The target is purine-nucleoside phosphorylase: MKLLGCEVLFCTNAAGSLRPEVGPGSLVALSDHINTMPGTPMVGPNDDRYGDRFFSLANAYDADYRAMLQSVAAEEGFPLTEGVFVSYPGPNFETAAEIRMMQIIGGDVVGMSVVPEVISARHCGLKVVAVSAITNLAEGLGDVKLSHAQTLAAAELSRQNFINLICGFLRKLA

The starting binder is a nanobody, numbered sequentially rather than by an antibody scheme: QVQLQESGGGLVQAGGSLRLSCAASGNIFKNNVMGWYRQAPGKEREFVAAILSNGKAYYADSVKGRFTISRDNAKNTVYLQMNSLKPEDTAVYYCASMTRNYWGQGTQVTVSS

Structure prediction before any mutation:
Amino acid sequence: MKLLGCEVLFCTNAAGSLRPEVGPGSLVALSDHINTMPGTPMVGPNDDRYGDRFFSLANAYDADYRAMLQSVAAEEGFPLTEGVFVSYPGPNFETAAEIRMMQIIGGDVVGMSVVPEVISARHCGLKVVAVSAITNLAEGLGDVKLSHAQTLAAAELSRQNFINLICGFLRKLA
Amino acid sequence: QVQLQESGGGLVQAGGSLRLSCAASGNIFKNNVMGWYRQAPGKEREFVAAILSNGKAYYADSVKGRFTISRDNAKNTVYLQMNSLKPEDTAVYYCASMTRNYWGQGTQVTVSS
Repeated sequence: MKLLGCEVLFCTNAAGSLRPEVGPGSLVALSDHINTMPGTPMVGPNDDRYGDRFFSLANAYDADYRAMLQSVAAEEGFPLTEGVFVSYPGPNFETAAEIRMMQIIGGDVVGMSVVPEVISARHCGLKVVAVSAITNLAEGLGDVKLSHAQTLAAAELSRQNFINLICGFLRKLA
Repeated sequence: QVQLQESGGGLVQAGGSLRLSCAASGNIFKNNVMGWYRQAPGKEREFVAAILSNGKAYYADSVKGRFTISRDNAKNTVYLQMNSLKPEDTAVYYCASMTRNYWGQGTQVTVSS
């Protein structure tokens, strides 16, 4: 998770893909999330200094900033998929049946993080933009034996494209 | 229409060499990780090598020092130079675009003892 300033939170994380056509090394700009974890960070007494007791998660993954990211990706010459993040608590990986459920309910990527940070940031009035780096296809979607070298190659591509995306985003904010 | 096409497979004696080629369409090739995978009879498909658009290459431990992956960005083509071949290298070799999850039809490599 990376902060870009007092008004915008730019989150990053690693995630598995629920879409067979979005493979390792891809970047996915998050358009929304489905929280499957028990509880949220805002359960309990509210501190009114930070935000209201009840608050909206509408446009939690800011649509205007997502459009800006799409413009940057186009200029840099790589595709940027948009998708819905499904949280999964772990530490175990998902079963094939759980992956099928997540696809059915509208998920595009799955991971163990990001959702609590986004909820907290929105409570405080920060705009959020989030990008997942795809490390693997989810269980049951690929038939390739997992490899450390393949993982490193995917991570390096994601890193290169992510740096260009962030730098381009910052230029457009200026 | 076929978007990935392998060539260069065949029969070779142990200790010999082969060079595989894979021609790809531009939208599959550009700014993507290109790679080679292989599948022996009765085994899962396994990673062999990958190469980024900037030329950085990654290899499975079983082929390091013997195989070299390269790419020609002007021709949208990726290559696998296979040296010091062993019978356990016998497999169907697949070219792939990792980020797009596209696969070629494969080319047979057979290493005889």

All structures and effects on binding described here are computed predictions, not measurements.

What is the expected affinity change for the M34→L variant? M34 lies in CDR1 of the starting binder, which the model cannot place reliably on the target.

Prediction: A large increase. L34 makes no consistent contact with the target, so the effect may be indirect, perhaps through packing beneath the binder's loops. This variant becomes the template, the design on which new mutations are made and against which they are judged.

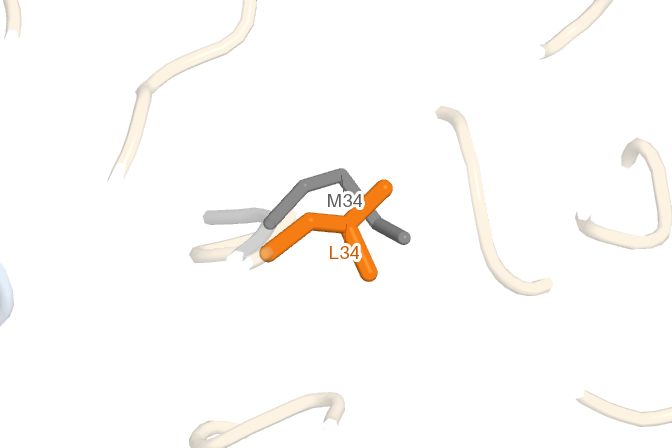
M34→L, with the old side chain gray and the new one orange; target residues, otherwise blue, are too distant to appear. Dashes in these pictures mark polar contacts in a single prediction; the text follows the consensus of the predictions, so the two can differ.

Does Y59→N leave the binder's affinity intact? Y59, in CDR2, only grazes target A149.

Prediction: Yes, modelled affinity is about the same, and the template keeps Y59. N59 also just grazes A149, and a few contacts shift elsewhere. The aromatic ring probably contributes little to this interface.

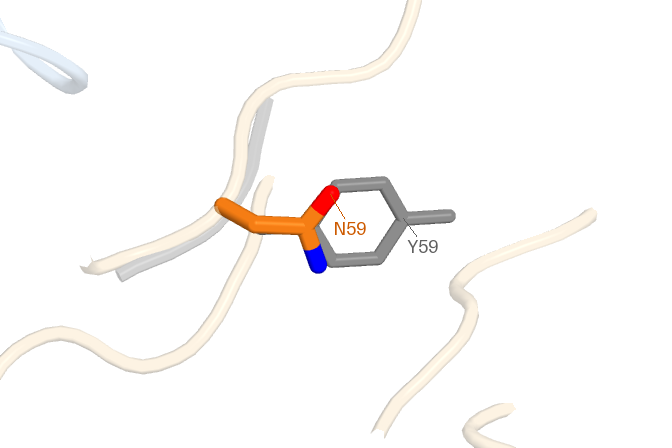
Y59→N, with no target residue near enough to be drawn.

Do A50→V and L52→V give better affinity than the template has? In CDR2, A50 has no stable target contact, while L52 rests against target E156 and L157.

Prediction: Yes, better predicted affinity, and both mutations join the template. V50 brushes target A153, and V52 packs against it as well as E156 and L157. Binder N54 gains a hydrogen bond to target E156 and contact with Q160, while binder Y58 meets target A149. The valines may seat CDR2 more snugly along this helix, though neither can be credited alone.

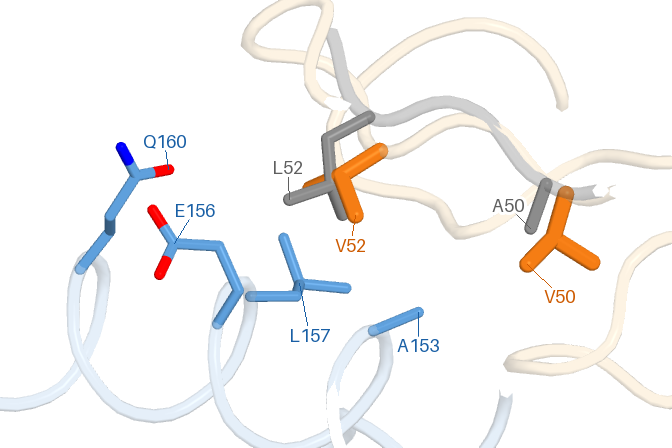
A50→V and L52→V beside target A153, E156, L157 and Q160.

Is binding impaired by L34→M together with T99→S? L34 has no lasting target contact. T99, in CDR3, hydrogen-bonds with target G23, P24 and S26 and packs against S26 and L157.

Prediction: Yes, computed binding is impaired. S99 keeps the hydrogen bonds but loses the packing, and M34 makes no regular contact. Losing threonine's methyl group, undoing the earlier leucine mutation, or both could be responsible.

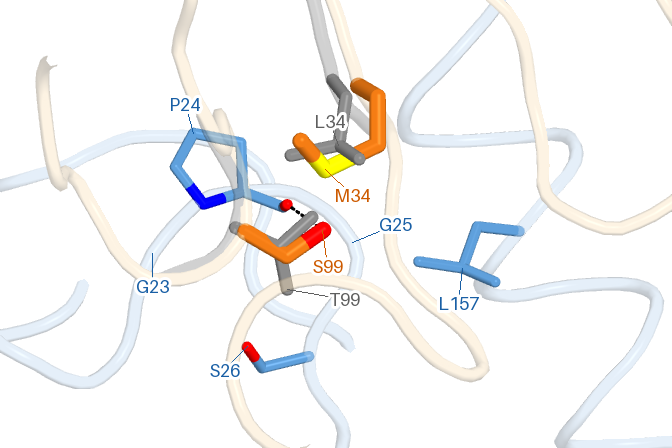
L34→M and T99→S, with target G23, P24, G25, S26 and L157.

Suppose I order the N31→Y variant: should it bind better or worse than the template? N31, in CDR1, lies against target F78 and hydrogen-bonds to target N161 and the backbone of G77.

Prediction: Far worse; expected binding drops sharply. The binder no longer has a reliable placement, so there are no new contacts to read. A bulky ring plausibly cannot fit where the small amide finds its partners.

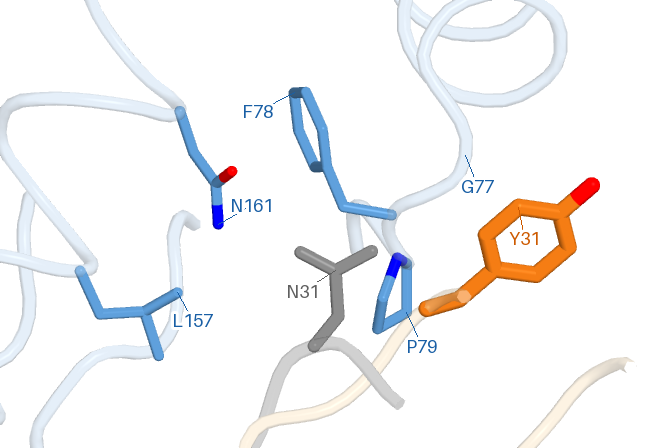
N31→Y near target G77, F78, P79 and N161.

What affinity change is expected from M98→I? M98, in CDR3, nestles among target P24, L146, Q150 and A154.

Prediction: A large decrease. I98 retains L146 and Q150 but loses P24 and A154, and binder T99 loses contact with target L157. Both side chains are hydrophobic, so shape is the likely cause: flexible methionine can bridge the target's loop and helix where shorter, branched isoleucine cannot.

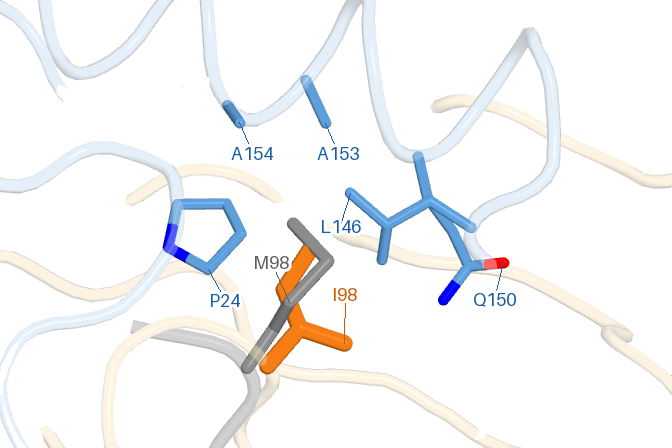
M98→I among target P24, L146, Q150 and A154.

Does N31→M leave affinity intact? The template's N31 touches target F78 and forms hydrogen bonds with G77 and N161.

Prediction: No, predicted affinity falls steeply, and no dependable binding arrangement emerges. Methionine is more flexible than tyrosine, but both are larger than asparagine and lack its amide. This suggests that the site needs a compact hydrogen-bonding group.

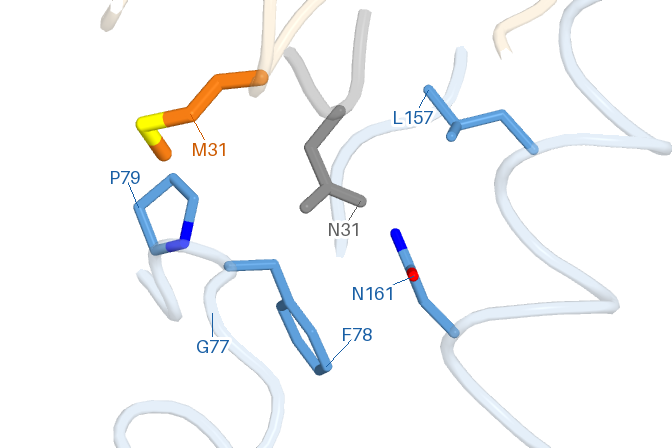
N31→M, laid onto the template's pose, near target G77, F78, P79 and N161.

Does N32→D give the binder better affinity than the template has? N32, in CDR1, makes only glancing contact with target L157.

Prediction: Yes, modelled affinity is better, and D32 enters the template. Its own contact with L157 remains marginal. Binder T99 now packs against target G25 instead of S26 and loses its hydrogen bond to P24, while binder N31 loses its bond to target G77. The mutation adds a negative charge with little change in shape, but these contacts do not explain the gain.

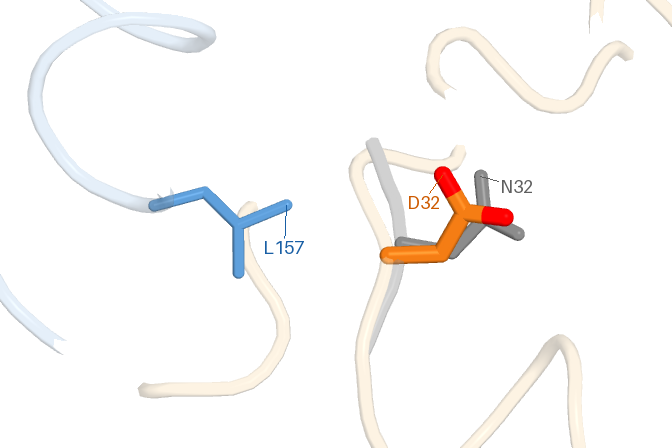
N32→D beside target L157.

Is binding impaired by V52→I with N54→R? In CDR2, V52 sits against target A153, E156 and L157, and N54 hydrogen-bonds to target E156 and Q160.

Prediction: Yes, computed binding is severely impaired. I52 loses L157, and R54 leans on Q160 with neither hydrogen bond. Arginine forms no salt bridge with E156 despite their opposite charges. Either enlarged side chain may disturb the close fit against the helix.

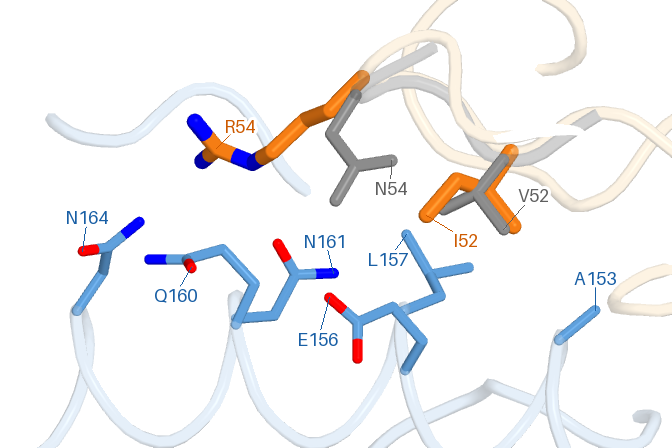
V52→I and N54→R facing target A153, E156, L157 and Q160.

If I order the T99→N variant, should I expect better or worse binding? Binder T99 now rests on target G25, and its backbone hydrogen-bonds to target S26 and the backbone of G23.

Prediction: Much worse binding is expected. N99 keeps the G23 bond and the G25 contact but loses the bond to S26. Because that bond comes from the binder's main chain, the side chain probably influences how the backbone sits against this loop.

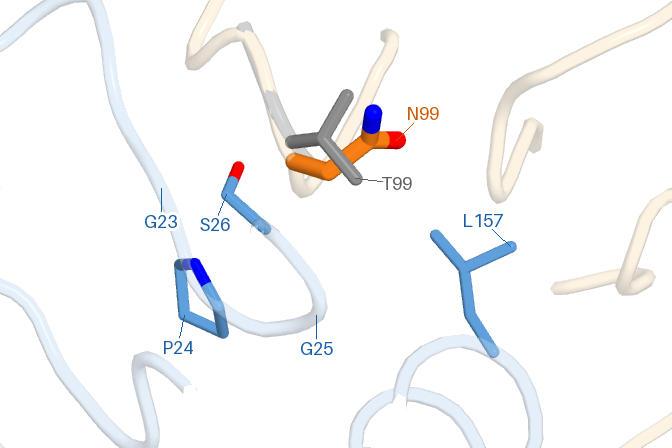
T99→N against target G23, P24, G25 and S26.

What is the expected affinity change for D32→W plus V33→M? In CDR1, D32 skims target L157, while V33 packs against target A153 and L157.

Prediction: A decrease. W32 still hardly reaches L157, while M33 adds target A154 and binder F29 gains contacts from target G77 to P79. However, binder M98 loses target P24 and A154, and binder N31 loses target F78. The added bulk seems to displace useful contacts, with M33 possibly competing with M98 for space.

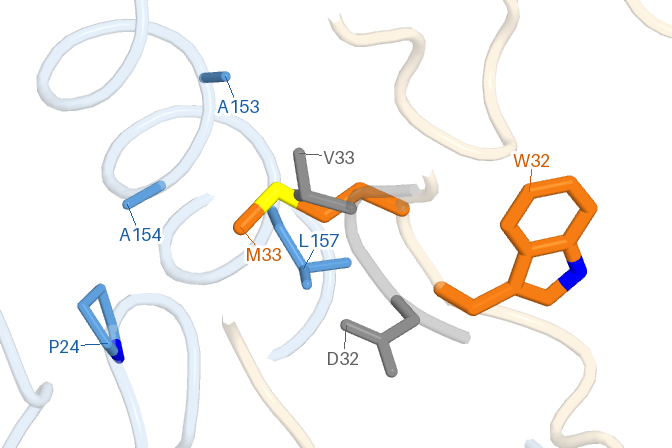
D32→W and V33→M, with target P24, A153, A154 and L157.

Do N54→D and T99→L leave affinity intact? Binder N54 hydrogen-bonds to target E156 and Q160, and binder T99 engages target G23, G25 and S26.

Prediction: No, modelled affinity drops greatly. D54 keeps the Q160 bond but places a negative charge near E156, which also loses contact with binder V52. L99 reaches target L157 but gives up the S26 bond. Charge repulsion and a poorer loop fit may both contribute.

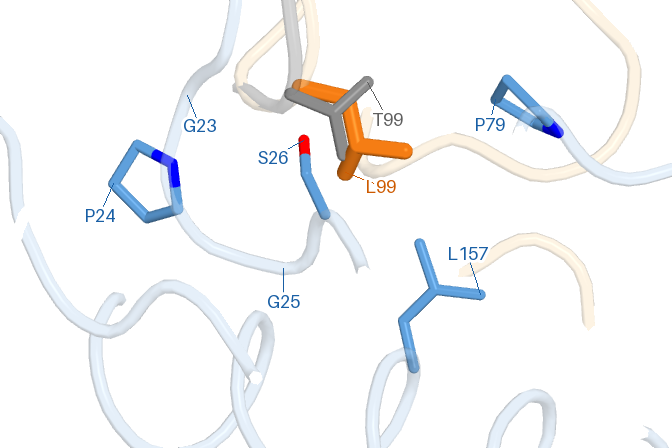
T99→L near target G23, G25, S26 and L157.

Do V33→T and N54→Q give better affinity than the template has? Binder V33 lies against target A153 and L157, and binder N54 bonds to target E156 and Q160.

Prediction: No, far poorer predicted affinity, with no trustworthy placement of the binder. Threonine brings a hydroxyl to a hydrophobic contact, and glutamine moves the amide one carbon farther out. Either could be disruptive, and this variant cannot separate them.

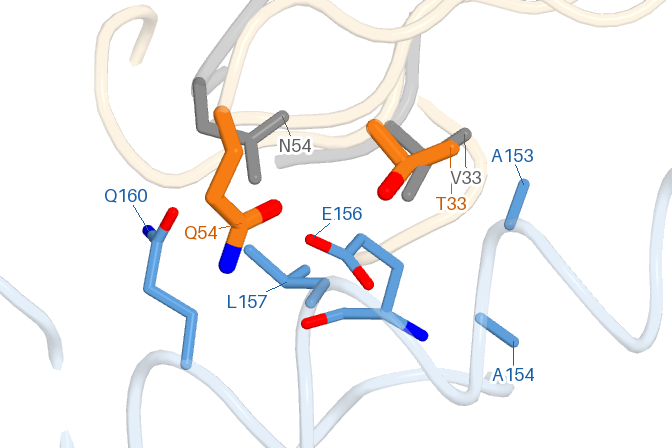
V33→T and N54→Q, overlaid on the template's pose, with target A153, E156, L157 and Q160.

Is binding impaired by T99→S alone? Binder T99 contacts target G25 between its backbone hydrogen bonds to G23 and S26.

Prediction: Yes, computed binding is heavily impaired. S99 preserves both bonds but no longer packs against G25. Serine is threonine without the methyl group, so that small branch appears to matter, whether through packing or by steadying CDR3.

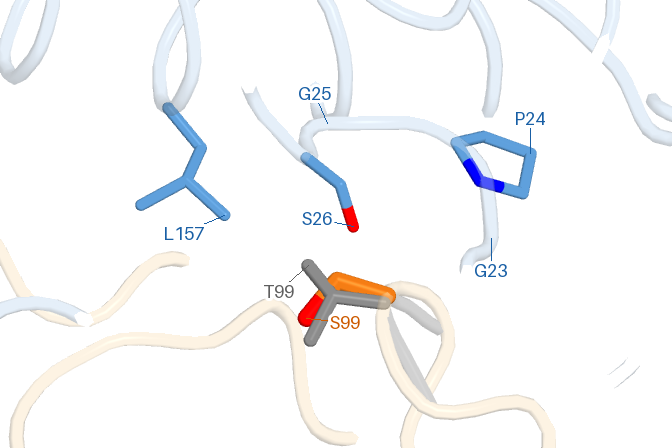
T99→S beside target G23, P24, G25 and S26.

I'm considering the N54→S variant: should it bind better or worse than the template? The amide of binder N54 links target E156 and Q160, one helical turn apart.

Prediction: Worse; expected binding drops. S54 only brushes the two residues, and binder K56 loses its contact with E156. Serine is polar but probably too short to reproduce asparagine's hydrogen bonds.

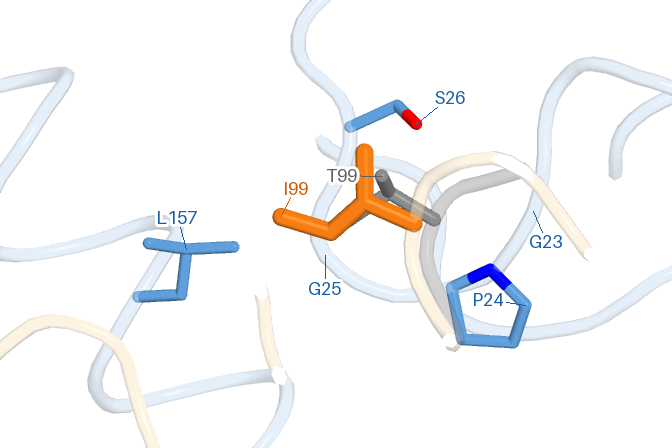
T99→I, from the variant considered next, overlaid on the template's pose near target G23, G25 and S26.

What affinity change is expected from S53→I with T99→I? S53, in CDR2, lightly touches target L157 and Q160, while binder T99 holds target G23, G25 and S26.

Prediction: A large decrease, and the model finds no convincing pose. Isoleucine keeps threonine's branching but is larger and has no hydroxyl, which may not suit the target loop. The extra bulk at binder position 53 could equally be responsible.

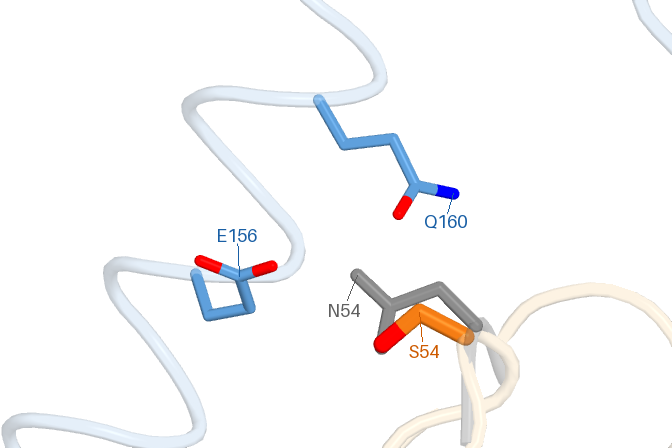
N54→S, from the preceding variant, facing target E156 and Q160.

Does V50→L leave affinity intact? V50, in CDR2, is just within reach of target A153.

Prediction: No, modelled affinity drops. L50 packs against target Q150 and A153, so lost contacts do not explain the result. A longer side chain may crowd the helix where valine fits comfortably.

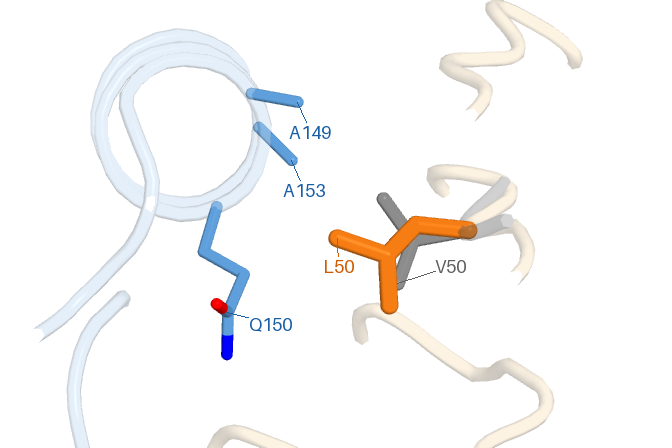
V50→L near target A149, Q150 and A153.

Do V50→M and T99→R give better affinity than the template has? Binder V50 grazes target A153, and binder T99 lies along target G23, G25 and S26.

Prediction: No, predicted affinity is far poorer. M50 meets target Q150 and A153, and R99 spreads over target G25, S26, P79 and L157. Yet the backbone bond to S26 disappears, and binder Y58 loses target A149. Either long side chain may spoil the fit despite touching more of the target.

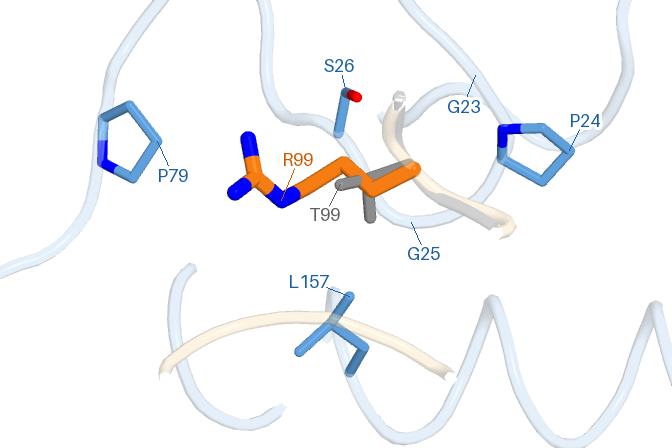
T99→R with target G23, G25, S26, P79 and L157.

The best design carries N32→D, M34→L, A50→V and L52→V, and is predicted to bind far better than the start, with a confidently modelled interface: QVQLQESGGGLVQAGGSLRLSCAASGNIFKNDVLGWYRQAPGKEREFVAVIVSNGKAYYADSVKGRFTISRDNAKNTVYLQMNSLKPEDTAVYYCASMTRNYWGQGTQVTVSS

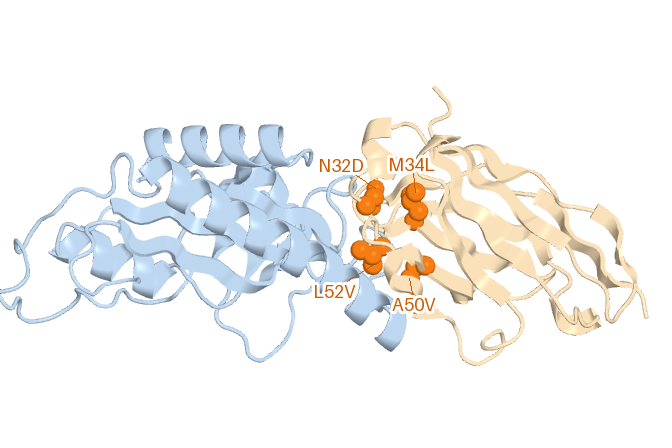
The final complex, with the target pale blue, the binder pale orange and the side chains that differ from the start as orange spheres.

What does this target want from a binder? The predictions favor compact side chains along the target helix from A149 to N161. Binder V33 and V52 cover target A153 and L157, with V50 alongside. Short, neutral amides suit the polar sites: binder N31 bonds to target N161, and binder N54 to target E156 and Q160. Binder Y37, F47, K56, Y58 and N101 also contact the target, though their preferences are untested.

In CDR3, the predictions favor flexible M98, bridging target P24 and the helix, and small, branched T99, lying against the target from G23 to S26. Binder L34 and D32 are favored despite little direct contact. The models argue against larger residues at binder positions 31 and 50, isoleucine at 98, and replacing N54 or T99, even when a mutation adds contacts.